Nanobody substitutions against ribosomal protein uL24

The target was large ribosomal subunit protein uL24 from the PVC group.

Target sequence: MKMHVKRGDTVLVLSGADAGKTGKVLQVFPSQARAIVEGIRQVTRHLRKSQDYPKGAIIKKEAPLHVSKLKRQASAAKSVPPRPEKKAK

Starting nanobody, numbered sequentially along its chain: QVKLEESGGGSVQTGGSLRLTCAASGRTSSISATGWFRQAPGKEREFVSGIRTRSNEEGYADSVKGRFTISRDNAKNTVDLQMNSLKPEDTAIYYCAATTNPRAHFRRRDFHYWGQGTQVTVSS

All structures and effects on binding described here came from computation, and none was measured.

Step 1. R54Y, in the binder's CDR2, gave a predicted gain over the starting design. Arg54 had made no lasting contact with the target, whereas Tyr54 grazed target Leu26, and binder Ser63 came to rest against target Lys55. An aromatic ring may have suited the leucine better than a charged side chain did, though so light a contact explained little. R54Y was carried into the working design.

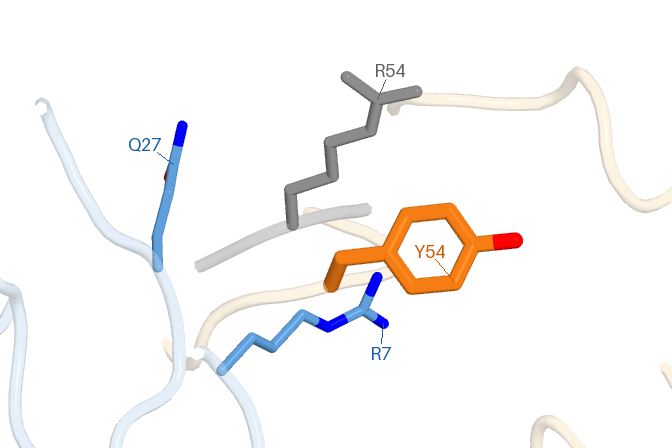
R54Y with target Arg7 and Gln27, showing the old side chain in gray, the new one in orange and target residues in blue. Here and below, any dashes link polar atoms that lie close in one sampled model; the description keeps to bonds found in a majority of the models.

Step 2. Y54D, E58V and G59L, all in CDR2, produced a large predicted loss. Binder Tyr54 had grazed target Leu26, binder Glu58 had shared a backbone hydrogen bond with target Lys60, and binder Gly59 had lightly touched target Ile58 and Ile59. The variant could not be placed reliably. Leucine may have crowded the target strand where glycine had fitted, but the substitutions were not tested separately.

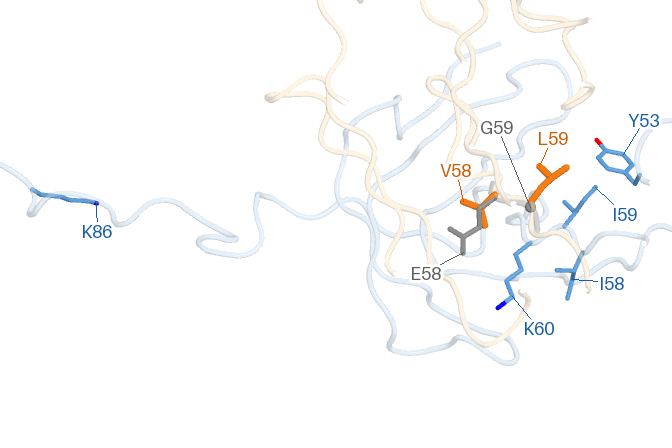
E58V and G59L with target Tyr53, Ile58, Ile59 and Lys60.

Step 3. Pairing E57T in CDR2 with R107Y in CDR3 led to a large predicted loss. In the working design, Glu57 lay against target Ile59 and Lys61, and Arg107 against target Asp52 and Tyr53. No dependable pose emerged for the variant. Each substitution removed a charge from beside an opposite charge on the target, so either could have contributed.

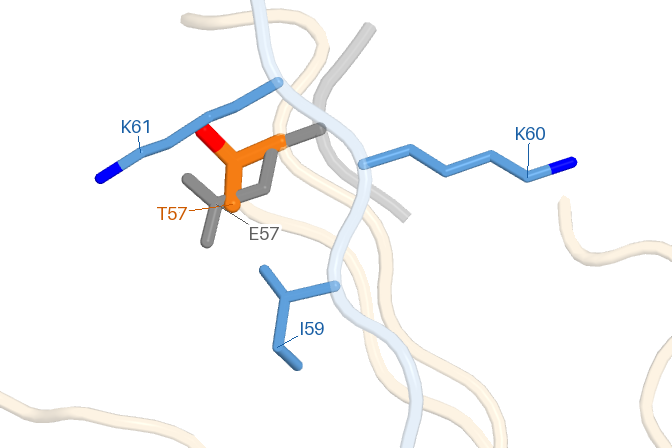
E57T with target Ile59, Lys60 and Lys61.

Step 4. E57D and the CDR3 substitution R109N brought a predicted loss. The binder's shorter Asp57 still met target Lys61 but no longer Ile59, and it hydrogen-bonded to the backbone of target Glu62 while sitting near that residue's negative charge. Binder Asn109 offered nothing in place of the salt bridge from Arg109 to target Asp52. Binder Glu46 and Ser55 gained contact with target Pro54 and Ile36, respectively, while binder Tyr60 stopped leaning on target Ile58. Poorer charge pairing was a plausible cause.

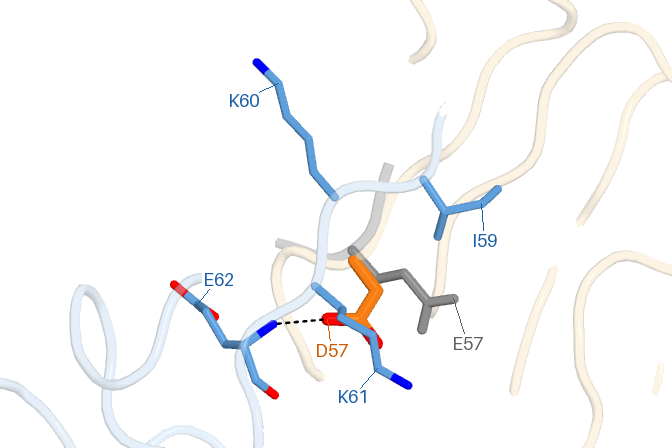
E57D with target Ile59, Lys60, Lys61 and Glu62.

Step 5. With F106T and R107K, neighbours in CDR3, the result was a large predicted loss. Binder Phe106 had covered target Ile59, and binder Arg107 had lain along target Asp52 and Tyr53. The variant's placement was uncertain. Threonine offers much less hydrophobic surface than phenylalanine, and lysine keeps arginine's charge but lacks its flat guanidinium group, so lost packing at either site may have mattered.

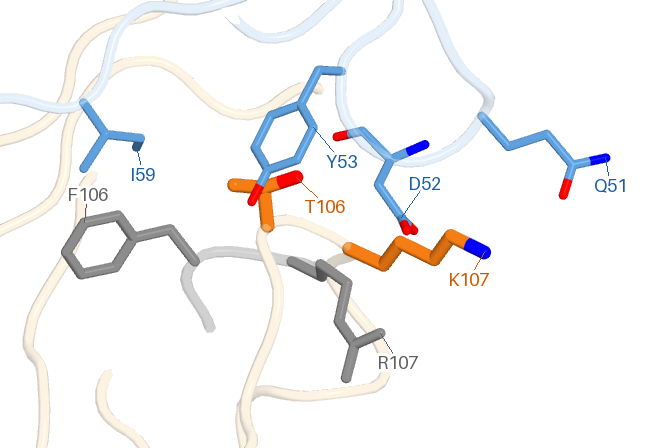
F106T and R107K, overlaid on the earlier design's pose, with target Gln51, Asp52, Tyr53 and Ile59.

Step 6. E57M and F106Y together yielded a predicted gain. In a shifted pose, binder Met57 lay against target Gln42, Lys60, Lys61 and Glu62, where Glu57 had met Ile59 and Lys61. Binder Tyr106 kept the ring contact with target Ile59. Binder Arg52 formed a salt bridge with target Glu62, and binder Tyr54 and Glu46 reached target Glu38 and Pro54, respectively. Binder Asn56 let go of target Glu62, and binder Tyr60 lost its packing against target Ile58. A flexible, neutral methionine may have fitted more easily among these mixed charges. Both substitutions joined the working design.

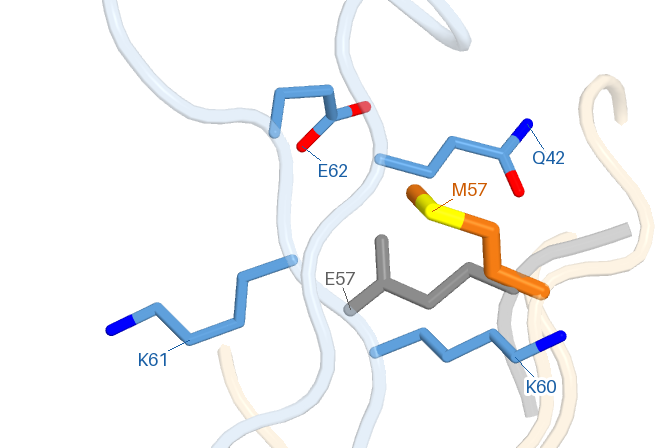
E57M with target Gln42, Lys60, Lys61 and Glu62, the old binder overlaid on the new pose.

Step 7. R52Y and Y54F, both in CDR2, caused a large predicted loss. Binder Arg52 had formed the salt bridge with target Glu62, and binder Tyr54 had rested on target Glu38. No trustworthy model of the new complex was obtained. Removing a positive charge and a hydroxyl from these positions probably made the loop a poorer match for this acidic patch.

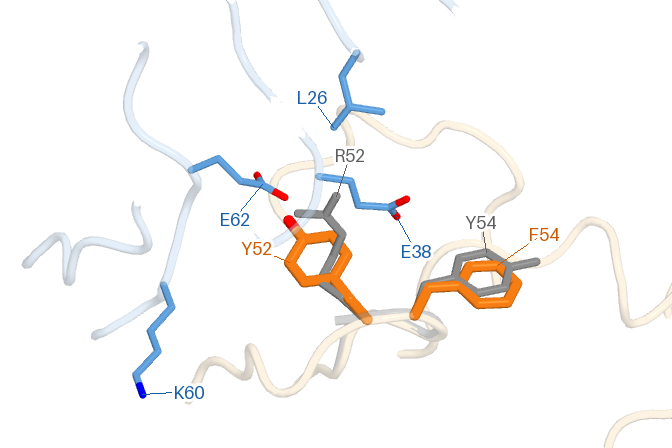
R52Y and Y54F, overlaid on the earlier design's pose, with target Leu26, Glu38, Lys60 and Glu62.

Step 8. G59D in CDR2 and R103Y in CDR3 ended in a large predicted loss. Binder Arg103 had contacted target Leu26 and Gln27 while close to the like-charged target Arg7, and binder Gly59 had skimmed target Ile58 and Ile59. The variant's pose was unresolved. Any relief of repulsion may have been outweighed by forcing a charged aspartate against the isoleucines.

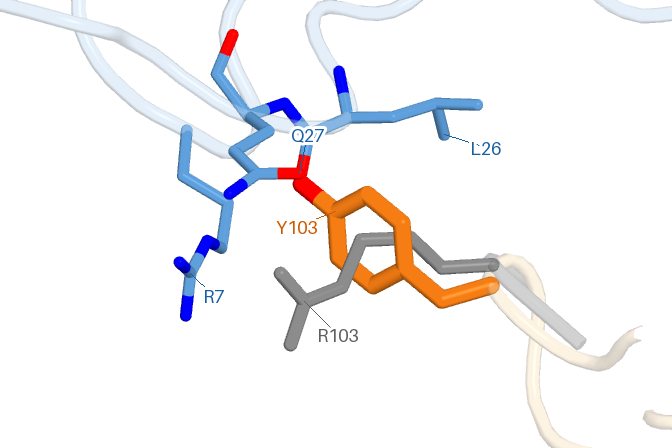
R103Y, overlaid on the earlier design's pose, with target Arg7, Leu26 and Gln27.

Step 9. M57E, a reversion made on its own, gave a large predicted loss. Binder Glu57 returned to target Ile59 and Lys61, giving up methionine's contacts with target Gln42, Lys60 and Glu62. The salt bridge from binder Arg52 to target Glu62 disappeared, as did the contacts of binder Tyr54 with target Glu38 and binder Glu46 with target Pro54. Because Tyr106 remained in the binder, this pointed to methionine as the source of the gain in step 6.

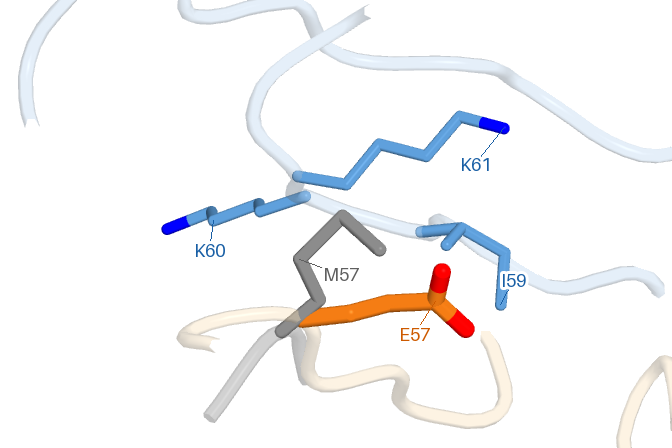
M57E with target Ile59, Lys60 and Lys61, the old binder overlaid on the new pose.

Step 10. For S55Y, M57Y and E58Q in CDR2, the outcome was a large predicted loss. Binder Ser55 had just reached target Gly39, binder Met57 had fitted against target Gln42 and Lys60 through Glu62, and binder Glu58 had bonded to the backbone of target Lys60. With no reliable pose, it could only be inferred that the added rings were too bulky for this arrangement.

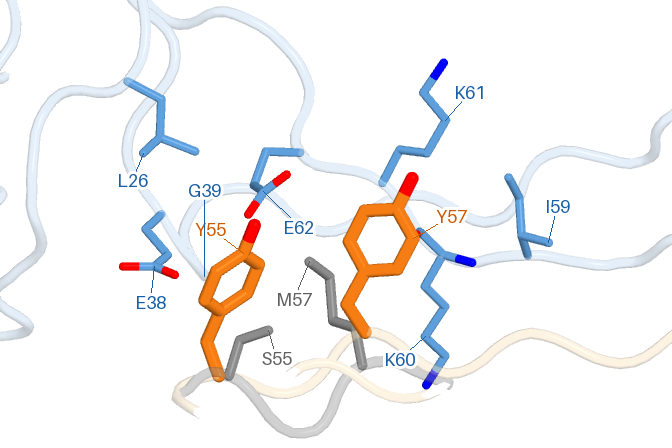
M57Y and S55Y, overlaid on the earlier design's pose, with target Glu38, Gly39 and Ile59 through Glu62.

Step 11. M57Y combined with R107F also registered a large predicted loss. The variant could not be positioned with confidence. A rigid ring replaced the binder's pliable methionine beside target Gln42 and Lys60 through Glu62, while binder position 107 lost its positive charge beside target Asp52 and Tyr53. Both changes resembled ones in earlier losing combinations, and their effects could not be separated.

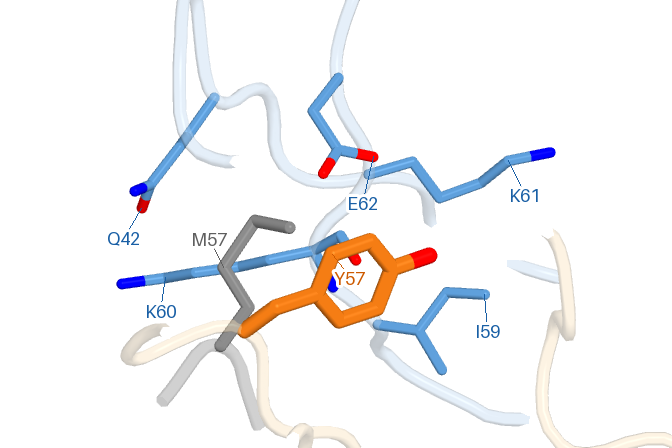
M57Y, overlaid on the earlier design's pose, with target Gln42 and Ile59 through Glu62.

Step 12. S55H and Y106V resulted in a large predicted loss. Binder Ser55 had made only glancing contact with target Gly39, whereas binder Tyr106 had rested on target Ile59. The new complex had no convincing geometry. As in step 5, a short branched residue replaced the ring at binder position 106 and may have failed to reach the isoleucine, although the histidine could also have interfered.

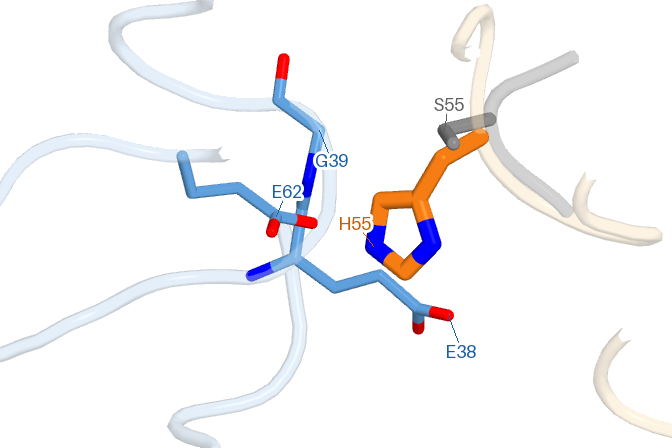
S55H, overlaid on the earlier design's pose, with target Glu38, Gly39 and Glu62.

Step 13. M57E with E58I came out as a predicted loss. The pose shifted, with binder Glu57 back on target Ile59 and Lys61. Binder Ile58 kept the backbone hydrogen bond to target Lys60, a bond that does not use the side chain. Binder Asn56 gained hydrogen bonds to target Glu38 and Glu62, binder Tyr106 gained a backbone hydrogen bond to target Tyr53, and binder Arg103 was no longer near target Arg7. These changes apparently did not repay the loss of the binder's Met57 packing, its Arg52 salt bridge and its Tyr54 contact with target Glu38.

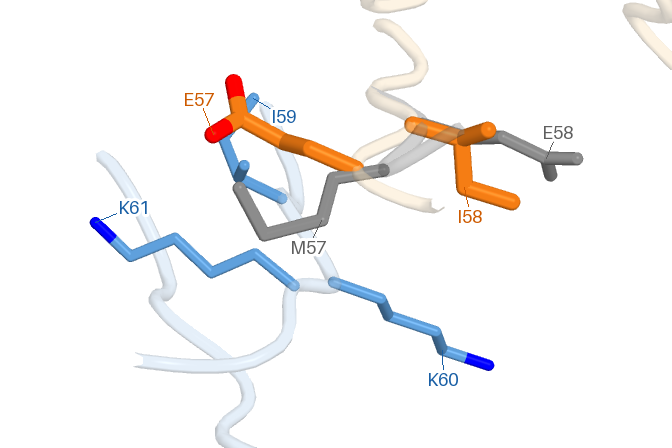
M57E and E58I with target Ile59, Lys60 and Lys61, the old binder overlaid on the new pose.

Step 14. S55V, M57E and Y106F produced a predicted gain. Where binder Ser55 had brushed target Gly39, Val55 lightly touched target Leu26, Gln27 and Ile36 in a shifted pose. Binder Glu57 traded methionine's contacts for target Ile59 and Lys61, and binder Phe106 stayed on target Ile59 and added a backbone hydrogen bond to target Tyr53. Binder Asn56 hydrogen-bonded to target Glu38 and Glu62 and paired backbones with the latter. The binder's Arg52 salt bridge and Tyr54 contact with target Glu38 were lost, along with the close approach of binder Arg103 to target Arg7. This variant differed from the step 1 design only by S55V, so valine accounted for its advantage over that design, perhaps by settling the loop toward a hydrophobic patch. It became the working design.

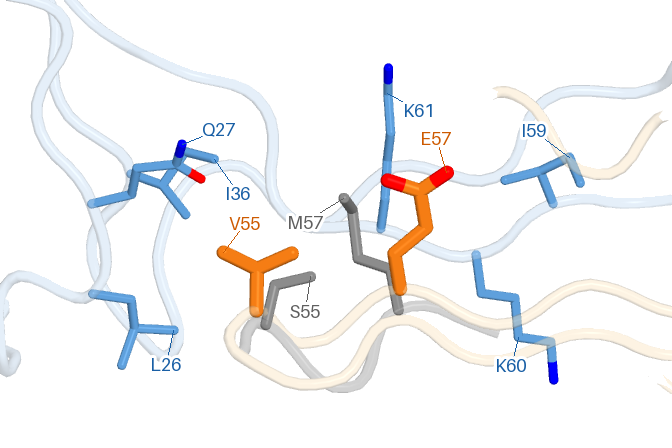
M57E and S55V with target Leu26, Gln27, Ile36, Ile59 and Lys61, the old binder overlaid on the new pose.

Step 15. H112D, in CDR3, left predicted binding essentially unchanged. Neither histidine nor aspartate made a persistent contact with the target, which probably explained why the added charge mattered so little. The working design kept His112.

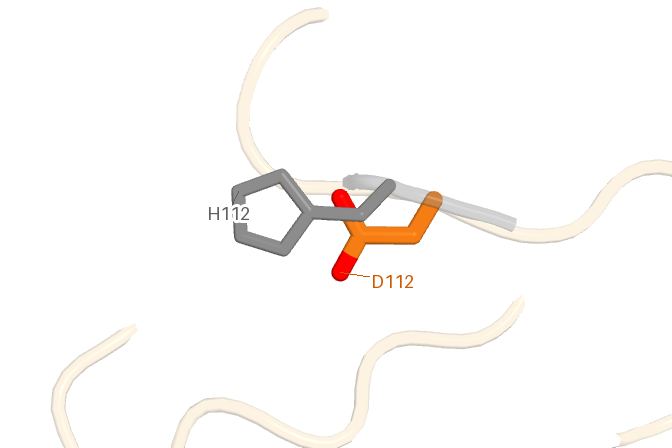
H112D, with no target residue near enough to be drawn.

Step 16. Y54N and E58W led to a large predicted loss. Binder Asn54 grazed target Gln27, where Tyr54 had grazed Leu26. Binder Trp58 kept the backbone bond with target Lys60 and added packing against target Gln42, Lys60 and Glu62, but the pose moved and binder Asn56 lost its hydrogen bond to target Glu38. The extra packing may have come at the cost of displacing the loop, or the missing tyrosine may have mattered.

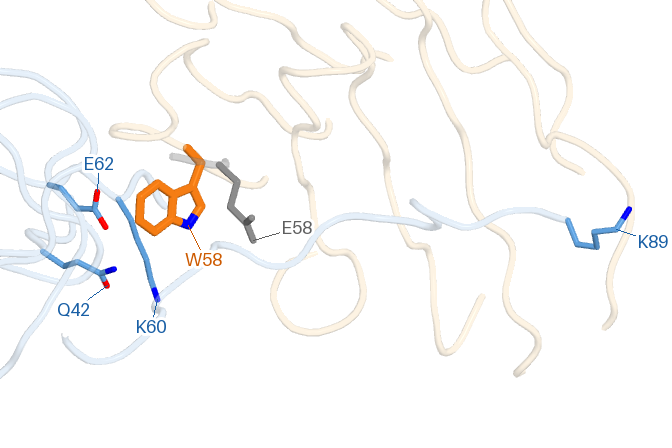
E58W with target Gln42, Lys60, Glu62 and Lys89.

Step 17. Making I51R, V55S and G59L in CDR2 brought a large predicted loss. Binder Ile51 had no stable target contact, binder Val55 had lightly met target Leu26, Gln27 and Ile36, and binder Gly59 had skimmed target Ile58 and Ile59. No credible pose was found. Losing the helpful valine, crowding the target strand and disturbing the nanobody's own packing with arginine were all possible causes.

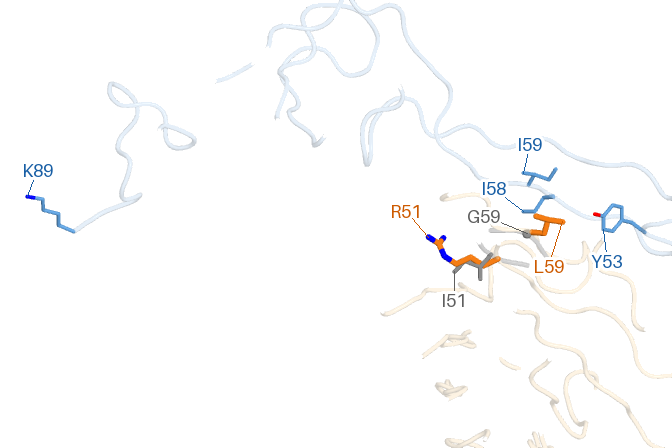
G59L and I51R with target Tyr53, Ile58, Ile59 and Lys89.

Step 18. Y54W, E58Y and G59V gave a large predicted loss. Binder Tyr54 had lain at the edge of target Leu26, while binder Glu58 and Gly59 had run alongside target Ile58 through Lys60. The variant's position on the target remained undetermined. Every substitution added bulk, which may have kept the backbones too far apart to pair.

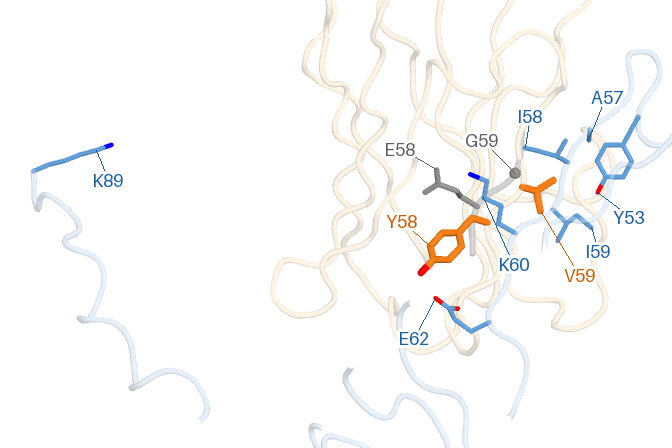
E58Y and G59V with target Tyr53, Ala57 through Lys60, and Glu62.

The best design overall was that of step 14, which carried R54Y and S55V and showed a large predicted gain over the start, with a confidently modelled interface.

Final sequence: QVKLEESGGGSVQTGGSLRLTCAASGRTSSISATGWFRQAPGKEREFVSGIRTYVNEEGYADSVKGRFTISRDNAKNTVDLQMNSLKPEDTAIYYCAATTNPRAHFRRRDFHYWGQGTQVTVSS

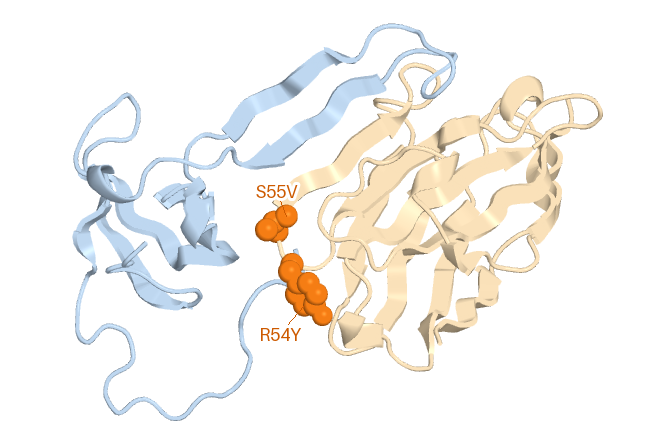
The whole final complex, with the target in pale blue, the binder in pale orange and side chains that differ from the start as orange spheres.

The predictions favored a binder that paired its backbone with the target stretch from Gly56 to Glu62. Binder Asn56, Glu58, Tyr60 and Asp62 bonded in this way to target Glu62, Lys60, Ile58 and Gly56, respectively, and the polar Asn56 also reached target Glu38. Around this core, the models favored aromatic packing, with binder Phe47 on target Tyr53 and Ala57 and a ring at binder position 106 on target Ile59. They also favored complementary charges, with binder Glu46 at target Lys55 and binder Arg107 and Arg109 at target Asp52.

In the binder's CDR2, the predictions preferred tyrosine over arginine at 54 and a small hydrophobic valine at 55. Position 57 suited a long, unbranched side chain: methionine did better than glutamate alongside Ser55, but was never tried with Val55.

The predictions argued against replacing binder Gly59, Glu58 or Arg107, removing the ring at 106, or placing short or aromatic residues at 57. These cautions came from combined substitutions, so they were less certain for any single position, but together they favored a compact CDR2 that could lie close along the target strand.